# Reading a minibinder's interface, round by round

Our target is the septum formation inhibitor from Enterobacteriaceae.

Target sequence: MSNTPIELKGSSFTLSVVHLHDANPEVIRQALEDKIAQAPAFLRHAPVVVNIASIEEEVEWRAINEAIAATGLRIMGVSGCKIPRLKTEIDRAGIPLLTEGKEKASRPAPSEPTRRRQLLVRSQKRV

Starting minibinder: SRRELRRLMRHTREQARDFLELIKRNLEEGKLSRRNAEEMIRTFADANLQIISHLPFSRASKREYRRLVRRLEREIRKEAFQ

The two are predicted to dock like this:
């Protein structure tokens, strides 16, 4: 949140979810590259769901999509989109729009770092 | 090494389980079409097949891992659309 343009969430239900908190494509690309550099052989091609619930401004999906794809990540779908025009662009690009729901987190303890395995890819990679 | 391969395989099975639950939920809620679910399943499999290609495992280990990914793909498809 404070200073993190992206947030990777690996939970017991959704591994490799990328939460975008900044709509600037170059900022997104750089933040992803920094994360991928921690385990490039694994992360560079990882399948991800991109959550854009924090994006409330009008942006072009194409630019965001290109920035993410340039890192090598494979977008499986987009969740959290609140902006109708952006939904149309994502759908037109053939990318599934998803609802993650209130998380099937088997338990209602969605704590922050409490074990969500949120972990990020690095944790995945190590375990 | 075999130990590293086993860890990767376990991780991939966990990913598959989480992915299946995501697909099932969205199918049940009417938010995801069958066509889009098929694309997600294919992308999951293709991404993992690409990942193993870039890792320093033996040819036999890569073959074993690819077998797992294809099996998981079939299982996800079967359970998602049953």
């Amino acid at each position: 949140m404070s200073n993190t343009p992206i947030e990777l969430k690996g939970s017991s239900f959704t591994l490799s979810v990328v939460h975008l908190h900044d709509a600037n494509p170059e900022v997104i690309r750089q933040a992803l590259e920094d994360k991928i550099a921690q385990a490039p052989a694994f992360l560079r091609h990882a399948p991800v769901v991109v959550n854009i619930a924090s994006i409330e401004e009008e942006v072009e999906w194409r630019a965001i999509n290109e920035a993410i794809a340039a890192t090598g990540l494979r977008i499986m779908g987009v969740s959290g989109c609140k902006i109708p025009r952006l939904k149309t662009e994502i759908d037109r690009a053939g990318i599934p729009l998803l609802t993650e729901g209130k998380e099937k987190a088997s338990r209602p303890a969605p704590s922050e770092p409490t074990r969500r395995r949120q972990l990020l890819v690095r944790s995945q990679k190590r375990v | 090494s075999r130990r590293e391969l086993r860890r990767l395989m376990r991780h991939t099975r966990e990913q598959a389980r989480d992915f299946l639950e995501l697909i099932k939920r969205n199918l049940e809620e009417g938010k995801l079409s069958r066509r889009n679910a098929e694309e997600m399943i294919r992308t999951f499999a293709d991404a993992n097949l690409q990942i193993i290609s870039h890792l320093p495992f033996s040819r036999a280990s890569k073959r074993e891992y690819r077998r797992l990914v294809r099996r998981l793909e079939r299982e996800i498809r079967k359970e998602a659309f049953q």

The structures here are computed rather than measured, as is every effect on binding, judged from how a predicted interface scores.

## 1. T43V

We begin in the binder's second helix, where Thr43 rests against the target's Met76. T43V trades its hydroxyl for a methyl group and is predicted to weaken binding. No reliable pose emerges, so we can only suspect that the hydroxyl matters. The starting design remains the running best.

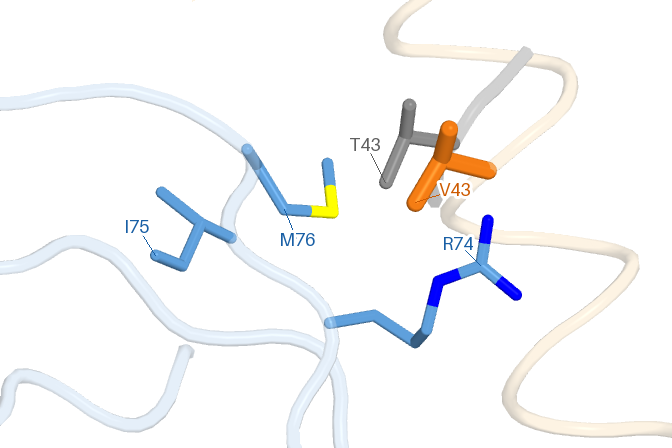
T43V beside target Arg74, Ile75 and Met76, with the old side chain gray, the new one orange and the target's residues blue. Throughout, dashed lines are the polar contacts of just the one model drawn; the text goes by what most predictions agree on, which may be fewer bonds.

## 2. A47T

One turn along, the binder's Ala47 touches target Pro47 and Arg74. With A47T, the predicted effect is negative, and we keep alanine. The variant cannot be placed with confidence; perhaps a branched side chain fits poorly where a single methyl sits.

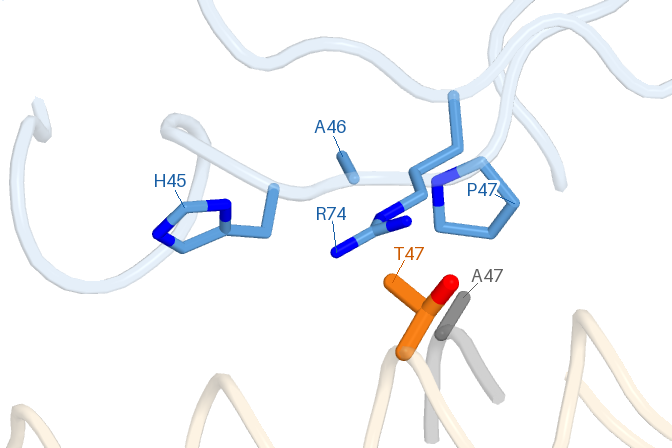
A47T with target His45, Ala46, Pro47 and Arg74.

## 3. E14F + T43Y + A47K

Now take three binder residues together. Glu14, in the first helix, has no lasting partner, while Thr43 meets target Met76 and Ala47 meets target Pro47 and Arg74. The combination is far inferior by the score and is dropped. Its pose is uncertain. Crowding, or lysine's charge beside the target's arginine, could be responsible, but we cannot separate the substitutions.

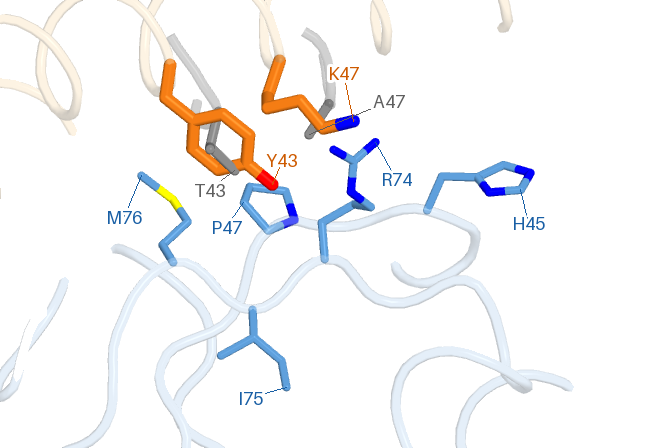
T43Y and A47K near target Pro47, Arg74 and Met76.

## 4. H11N + F19Y + L22N

In the binder's first helix, His11 lies against target Phe42, Phe19 meets target Met76, and Leu22 grazes a target patch around Leu98. This set is predicted to be harmful, so we leave it behind. There is no dependable pose to inspect, though adding polar groups opposite greasy side chains is a plausible cost.

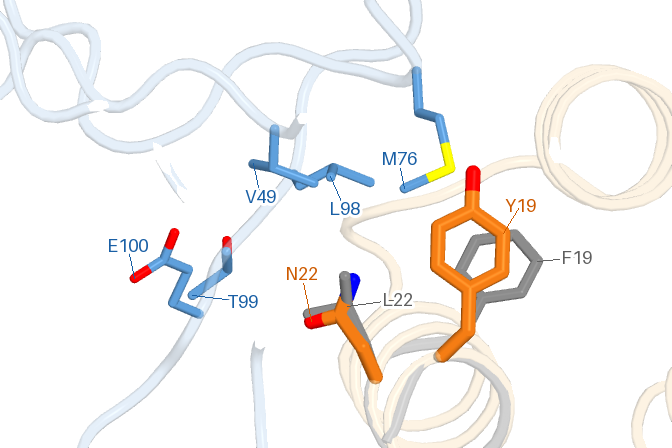
L22N and F19Y, overlaid on the earlier design's pose, near target Val49, Met76 and Leu98.

## 5. Q15N + D18T + N36L

Here the binder's Gln15 brushes target Leu15, its Asp18 lies against target Phe13, and its Asn36, in the second helix, meets target Pro96. Replacing all three is predicted to weaken binding greatly. Without a trustworthy pose we cannot assign blame, and the running best is unchanged.

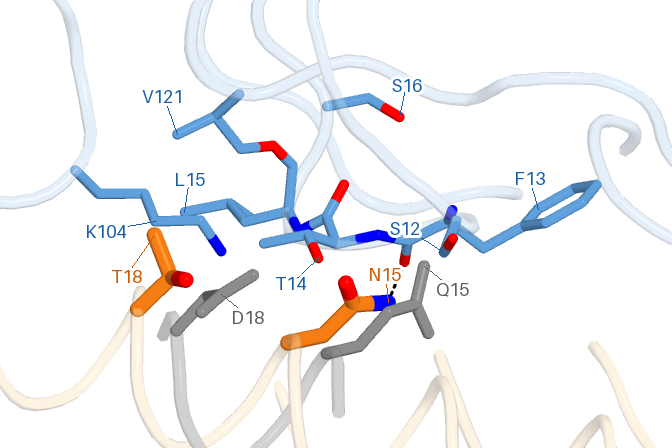
Q15N and D18T near target Phe13, Thr14 and Leu15.

## 6. E73T

What about the binder's third helix? Glu73 makes no consistent contact with the target. E73T proves inferior by the score and is not kept. The pose becomes uncertain, and contacts offer no explanation. Threonine is a poorer helix former than glutamate, so the cost might lie in the binder's own fold.

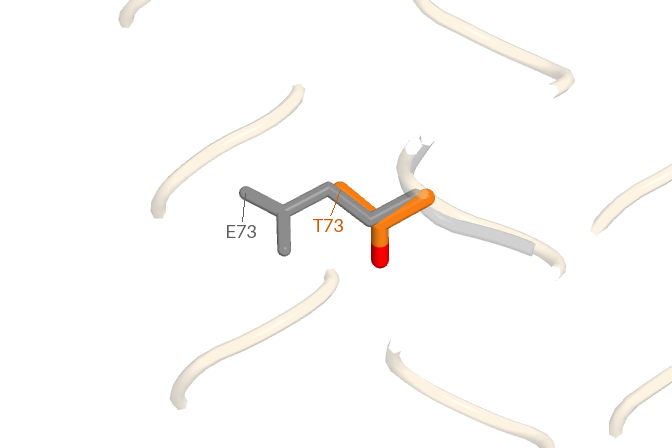
E73T overlaid on the earlier design's pose, with no target residue close enough to draw.

## 7. M40F

Met40, in the binder's second helix, nestles among target Met76, Pro96 and Leu98. M40F keeps the position hydrophobic but makes it aromatic. The predicted effect is strongly negative, and methionine stays. No convincing complex results; a flexible chain probably follows this surface better than a rigid ring.

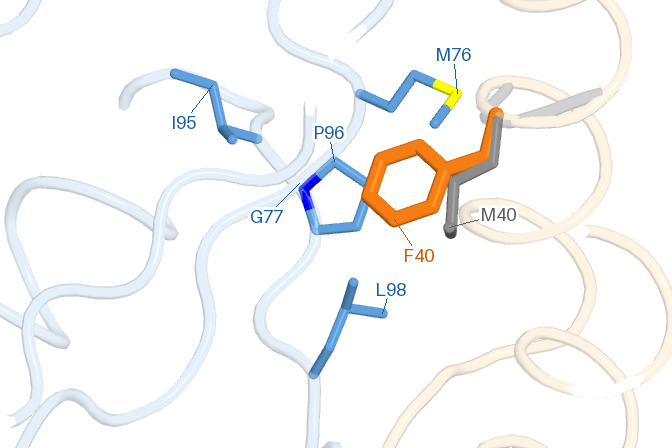
M40F overlaid on the earlier design's pose, among target Met76, Pro96 and Leu98.

## 8. I51Q

Farther along that helix, the binder's Ile51 contacts target Phe42 and His45. I51Q is predicted to strengthen binding greatly, and it becomes the running best.

The binder shifts, and its Gln51 holds on to target Phe42 while hydrogen bonding to the backbone of target Ala41. Elsewhere, target Thr14 gains a contact with binder Glu14 and a hydrogen bond with binder Asp18. The likely lesson is that an exposed backbone group beside a hydrophobic patch offers an anchor, one that an amide can use and isoleucine cannot.

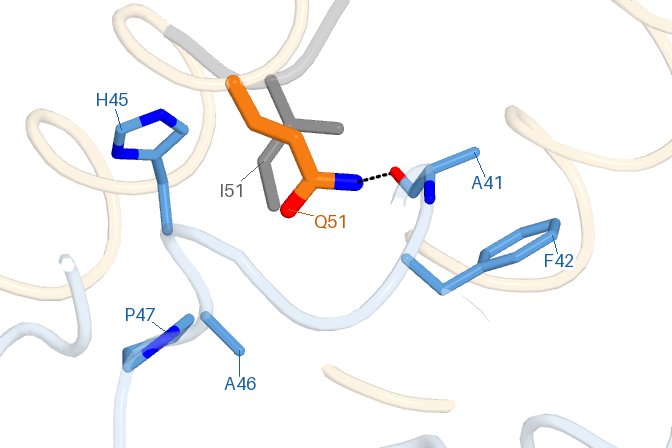
I51Q with target Ala41, Phe42 and His45.

## 9. R17E

Arg17, in the binder's first helix, has no regular partner on the target. Reversing its charge leaves predicted binding about the same, and we retain arginine. Glu17 finds no partner either. Binder Leu32 gains target Leu98, while the contacts just made with target Thr14 disappear, apparently at little net cost.

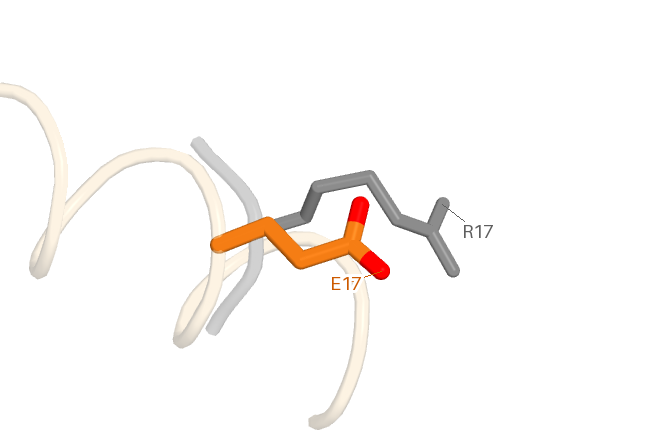
R17E, with no target residue near enough to be shown.

## 10. E39K

Another charge reversal takes us to Glu39 in the binder's second helix, also without a stable target contact. E39K is superior by the score and joins I51Q in the running best.

In the shifted pose, Lys39 lies against target Pro96 and hydrogen bonds to the backbone of target Gly94. Lysine seems suited to both jobs, having a long hydrocarbon stem and a donor at its tip. The binder's loop may contribute too: Lys31 forms a main-chain hydrogen bond with target Thr99, and Leu32 meets target Leu98.

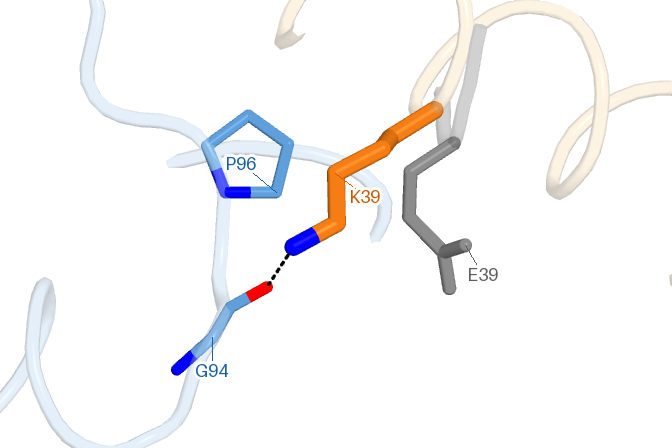
E39K beside target Gly94 and Pro96.

## 11. E14S + A47I + Q50D

The binder's Glu14 now only skims target Thr14. Its Ala47 sits against target Pro47 and Arg74, and its Gln50 hydrogen bonds to that same arginine. Together, these substitutions are predicted to be very harmful, and none is carried forward.

Locally things look reasonable: Ser14 and Ile47 keep the old partners, and Asp50 forms a salt bridge with target Arg74. But the binder moves, losing the His11 packing against target Phe13, the Gln51 bond to target Ala41 and the His54 contact with target His45. The bulkier isoleucine or the shorter aspartate may force that move.

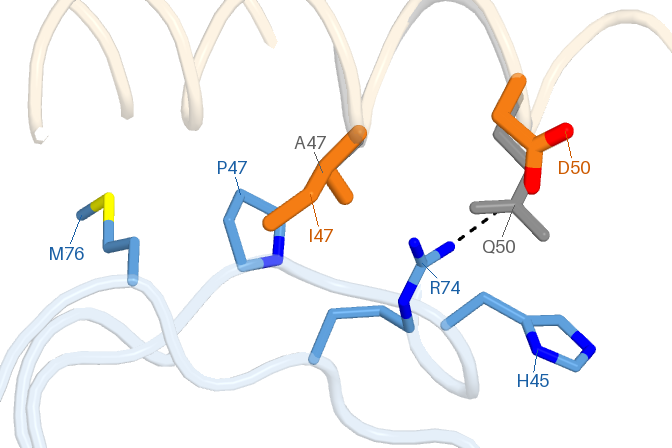
A47I and Q50D near target Pro47 and Arg74, with the old binder overlaid on the new pose.

## 12. L8Y

Early in the binder's first helix, Leu8 leans on target Phe42. L8Y is predicted to be harmless but no improvement, so leucine stays. The pose adjusts, and Tyr8 keeps that contact while hydrogen bonding to the backbone of target Ala41. Binder Gln15, Asp18 and Gln51 gain contacts too. Notice that a busier interface need not score higher.

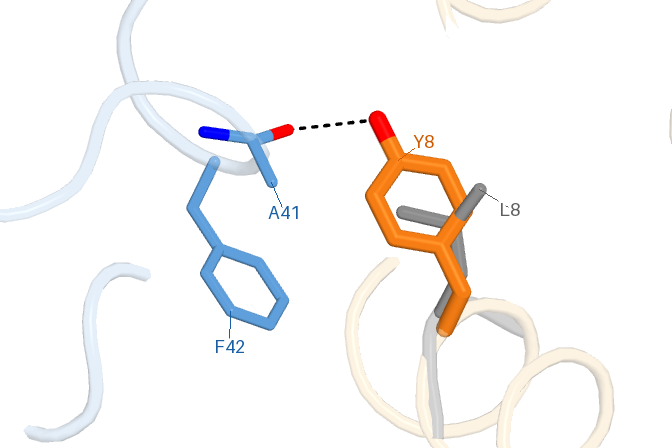
L8Y with target Ala41 and Phe42, the old binder overlaid on the new pose.

## 13. H11Y + M40A + Q51I

The binder's His11 touches target Phe13 and Phe42 and bonds to the former's backbone. Its Met40 covers target Met76, Pro96 and Leu98, and its Gln51 bonds to the backbone of target Ala41. The variant is far inferior by the score and is discarded. No credible pose remains. Undoing round 8 probably contributes, although shrinking the methionine and enlarging the histidine may also cost something.

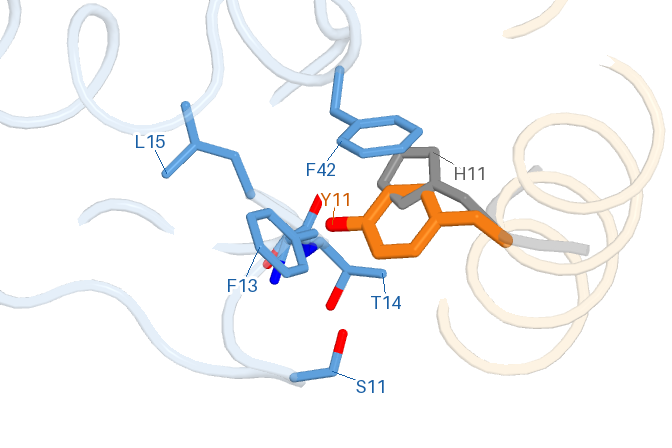
H11Y overlaid on the earlier design's pose, near target Phe13, Thr14 and Phe42.

## 14. E14G

Next we remove the side chain of binder Glu14, which only just reaches target Thr14. The predicted effect is neutral, and the running best stands. The pose shifts, but Gly14 remains in similarly faint contact, suggesting that this side chain does little for the interface.

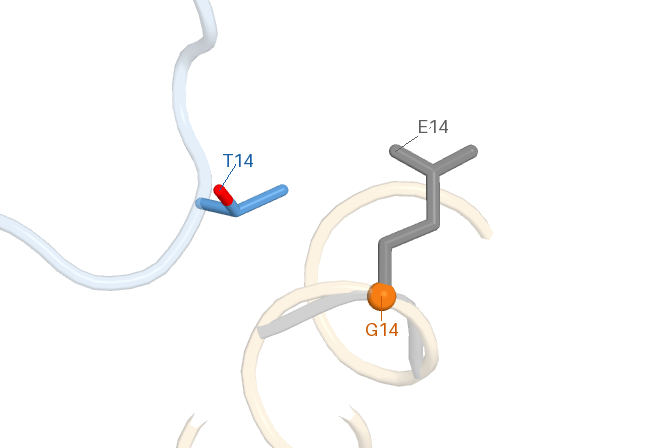
E14G beside target Thr14, with the old binder overlaid on the new pose.

## 15. N36T

Back in the second helix, binder Asn36 rests on target Pro96. N36T exchanges one small polar residue for another and is predicted to weaken binding sharply, so we keep asparagine.

Thr36 still touches the proline, but the pose changes. The backbone of target Thr99 loses its hydrogen bond to binder Lys31 and gains one to binder Asn26. That trade hardly explains so large an effect; threonine's branching may disturb the helix near the loop.

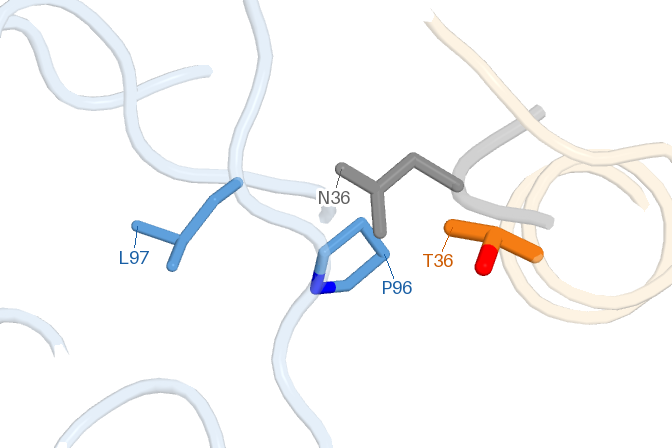
N36T with target Pro96 and Leu97.

## 16. E14G + F19A + Q50E

Binder Glu14 grazes target Thr14, binder Phe19 presses on target Met76, and binder Gln50 hydrogen bonds to target Arg74. Two side chains shrink and the third acquires a charge. The set is predicted to be helpful, and all three substitutions enter the running best.

Glu50 forms a salt bridge with target Arg74, while Gly14 and Ala19 make only light contact. As the binder resettles, its His11 adds packing and a backbone hydrogen bond at target Ser12, though its Lys31 loses the main-chain bond to target Thr99. Charge pairing may help, and smaller residues may let the first helix seat differently. E14G alone is neutral, which points toward the other two without separating them.

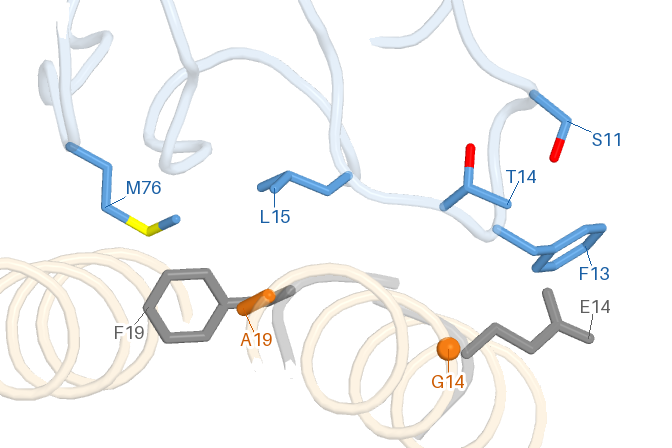
F19A and E14G near target Phe13, Thr14, Leu15 and Met76.

## 17. D18N + A19F + T43L

The binder's Asp18 now lies along target Thr14 and Leu15, bonding to the latter's backbone. Its Ala19 brushes target Leu15 and Met76, and its Thr43 meets target Arg74 and Met76. The predicted effect of replacing them is negative, and the running best holds.

Phe19 regains target Met76, and Leu43 touches target Met76 and Pro96. However, Asn18 loses the backbone bond, and the shifted binder also gives up backbone bonds to target Ser12 and Thr99. The added hydrophobic contact apparently fails to repay those losses.

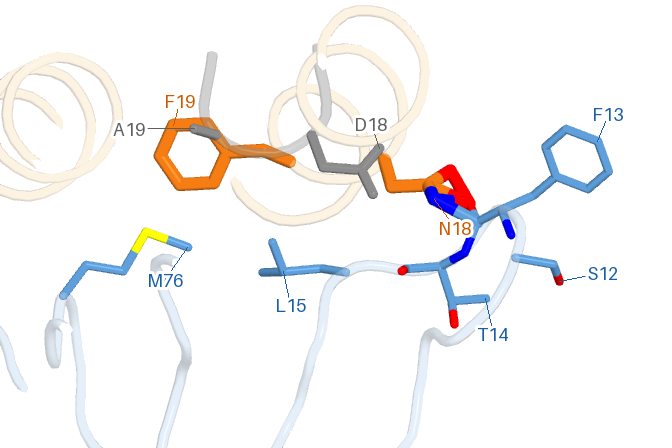
D18N and A19F near target Thr14, Leu15 and Met76.

## 18. H11F + A19V + K31E

Binder His11 bonds to the target's backbone at Ser12 and Phe13 and also touches target Phe42. Binder Ala19 skims target Leu15 and Met76, and Lys31, in the binder's loop, rests on target Thr99. This variant is about level by the score and is not adopted.

Phe11 keeps both target phenylalanines but cannot form the hydrogen bonds. Val19 engages alanine's partners more fully, and Glu31 stays on target Thr99. Gains and losses may cancel, or each may simply be small.

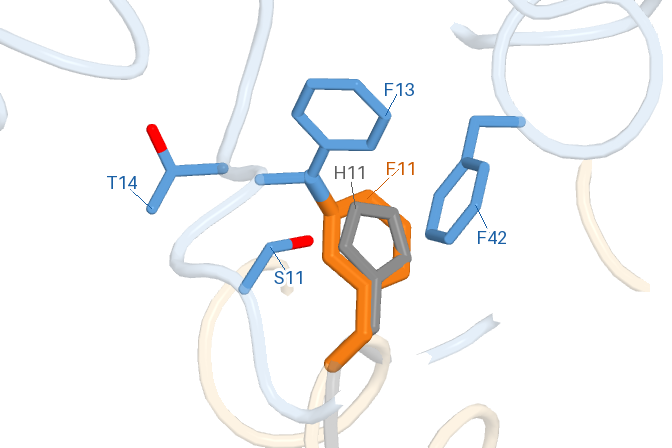
H11F near target Phe13 and Phe42, with the old binder overlaid on the new pose.

## 19. H54N

At the end of the binder's second helix, His54 lies against target His45. H54N is predicted to leave binding essentially unchanged, and histidine stays. Asn54 preserves the contact and adds a hydrogen bond to the same residue, perhaps just making up for the lost ring.

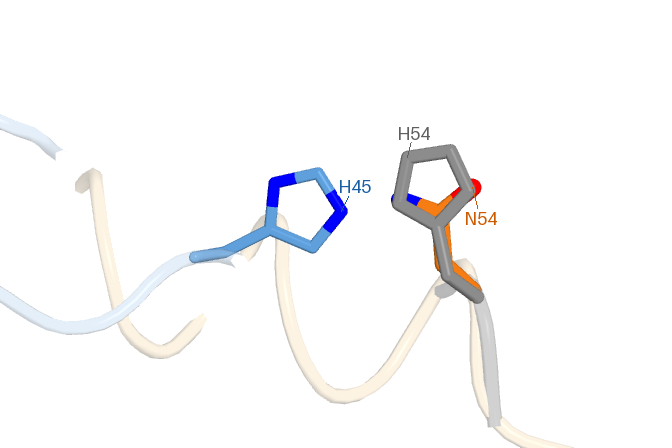
H54N beside target His45, with the old binder overlaid on the new pose.

## What this target wants

The overall best comes from round 16. It carries E14G + F19A + E39K + Q50E + I51Q, has a confidently predicted interface, and is far superior to the start by the score.

Final sequence: SRRELRRLMRHTRGQARDALELIKRNLEEGKLSRRNAEKMIRTFADANLEQISHLPFSRASKREYRRLVRRLEREIRKEAFQ

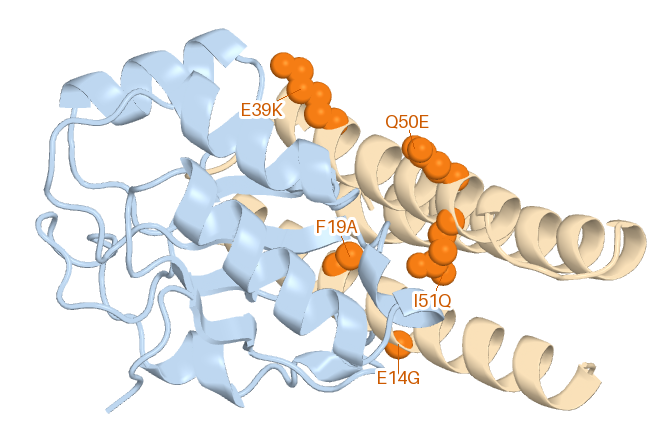
The whole final complex, with the target pale blue, the binder pale orange and the side chains that differ from the start as orange spheres.

The predictions favor a hydrophobic center surrounded by polar side chains that reach the target's backbone. At that center, the binder's flexible Met40 covers target Met76, Pro96 and Leu98, flanked along its helix by compact Asn36, Thr43 and Ala47.

The clearest single gains come from glutamine at binder position 51 and lysine at 39. Lys39 bonds to the backbone of target Gly94. Gln51 initially bonds to target Ala41 but ends up against target His45, so that bond may not be its whole value. In the first helix, binder His11 and Asp18 hold the target's backbone between Ser12 and Leu15, while binder Asn26 holds target Thr99. Glutamate at binder position 50, opposite target Arg74, is favored together with small residues at 14 and 19.

The predictions argue against phenylalanine at binder position 40, and against threonine at 36, 47 or even 73, away from the interface. They also prefer threonine to valine at 43. Binder positions 8, 14, 17 and 54 tolerate the single substitutions tried. Above all, judge a new contact by what happens to the whole interface, because an extra hydrogen bond or salt bridge does not by itself ensure stronger predicted binding.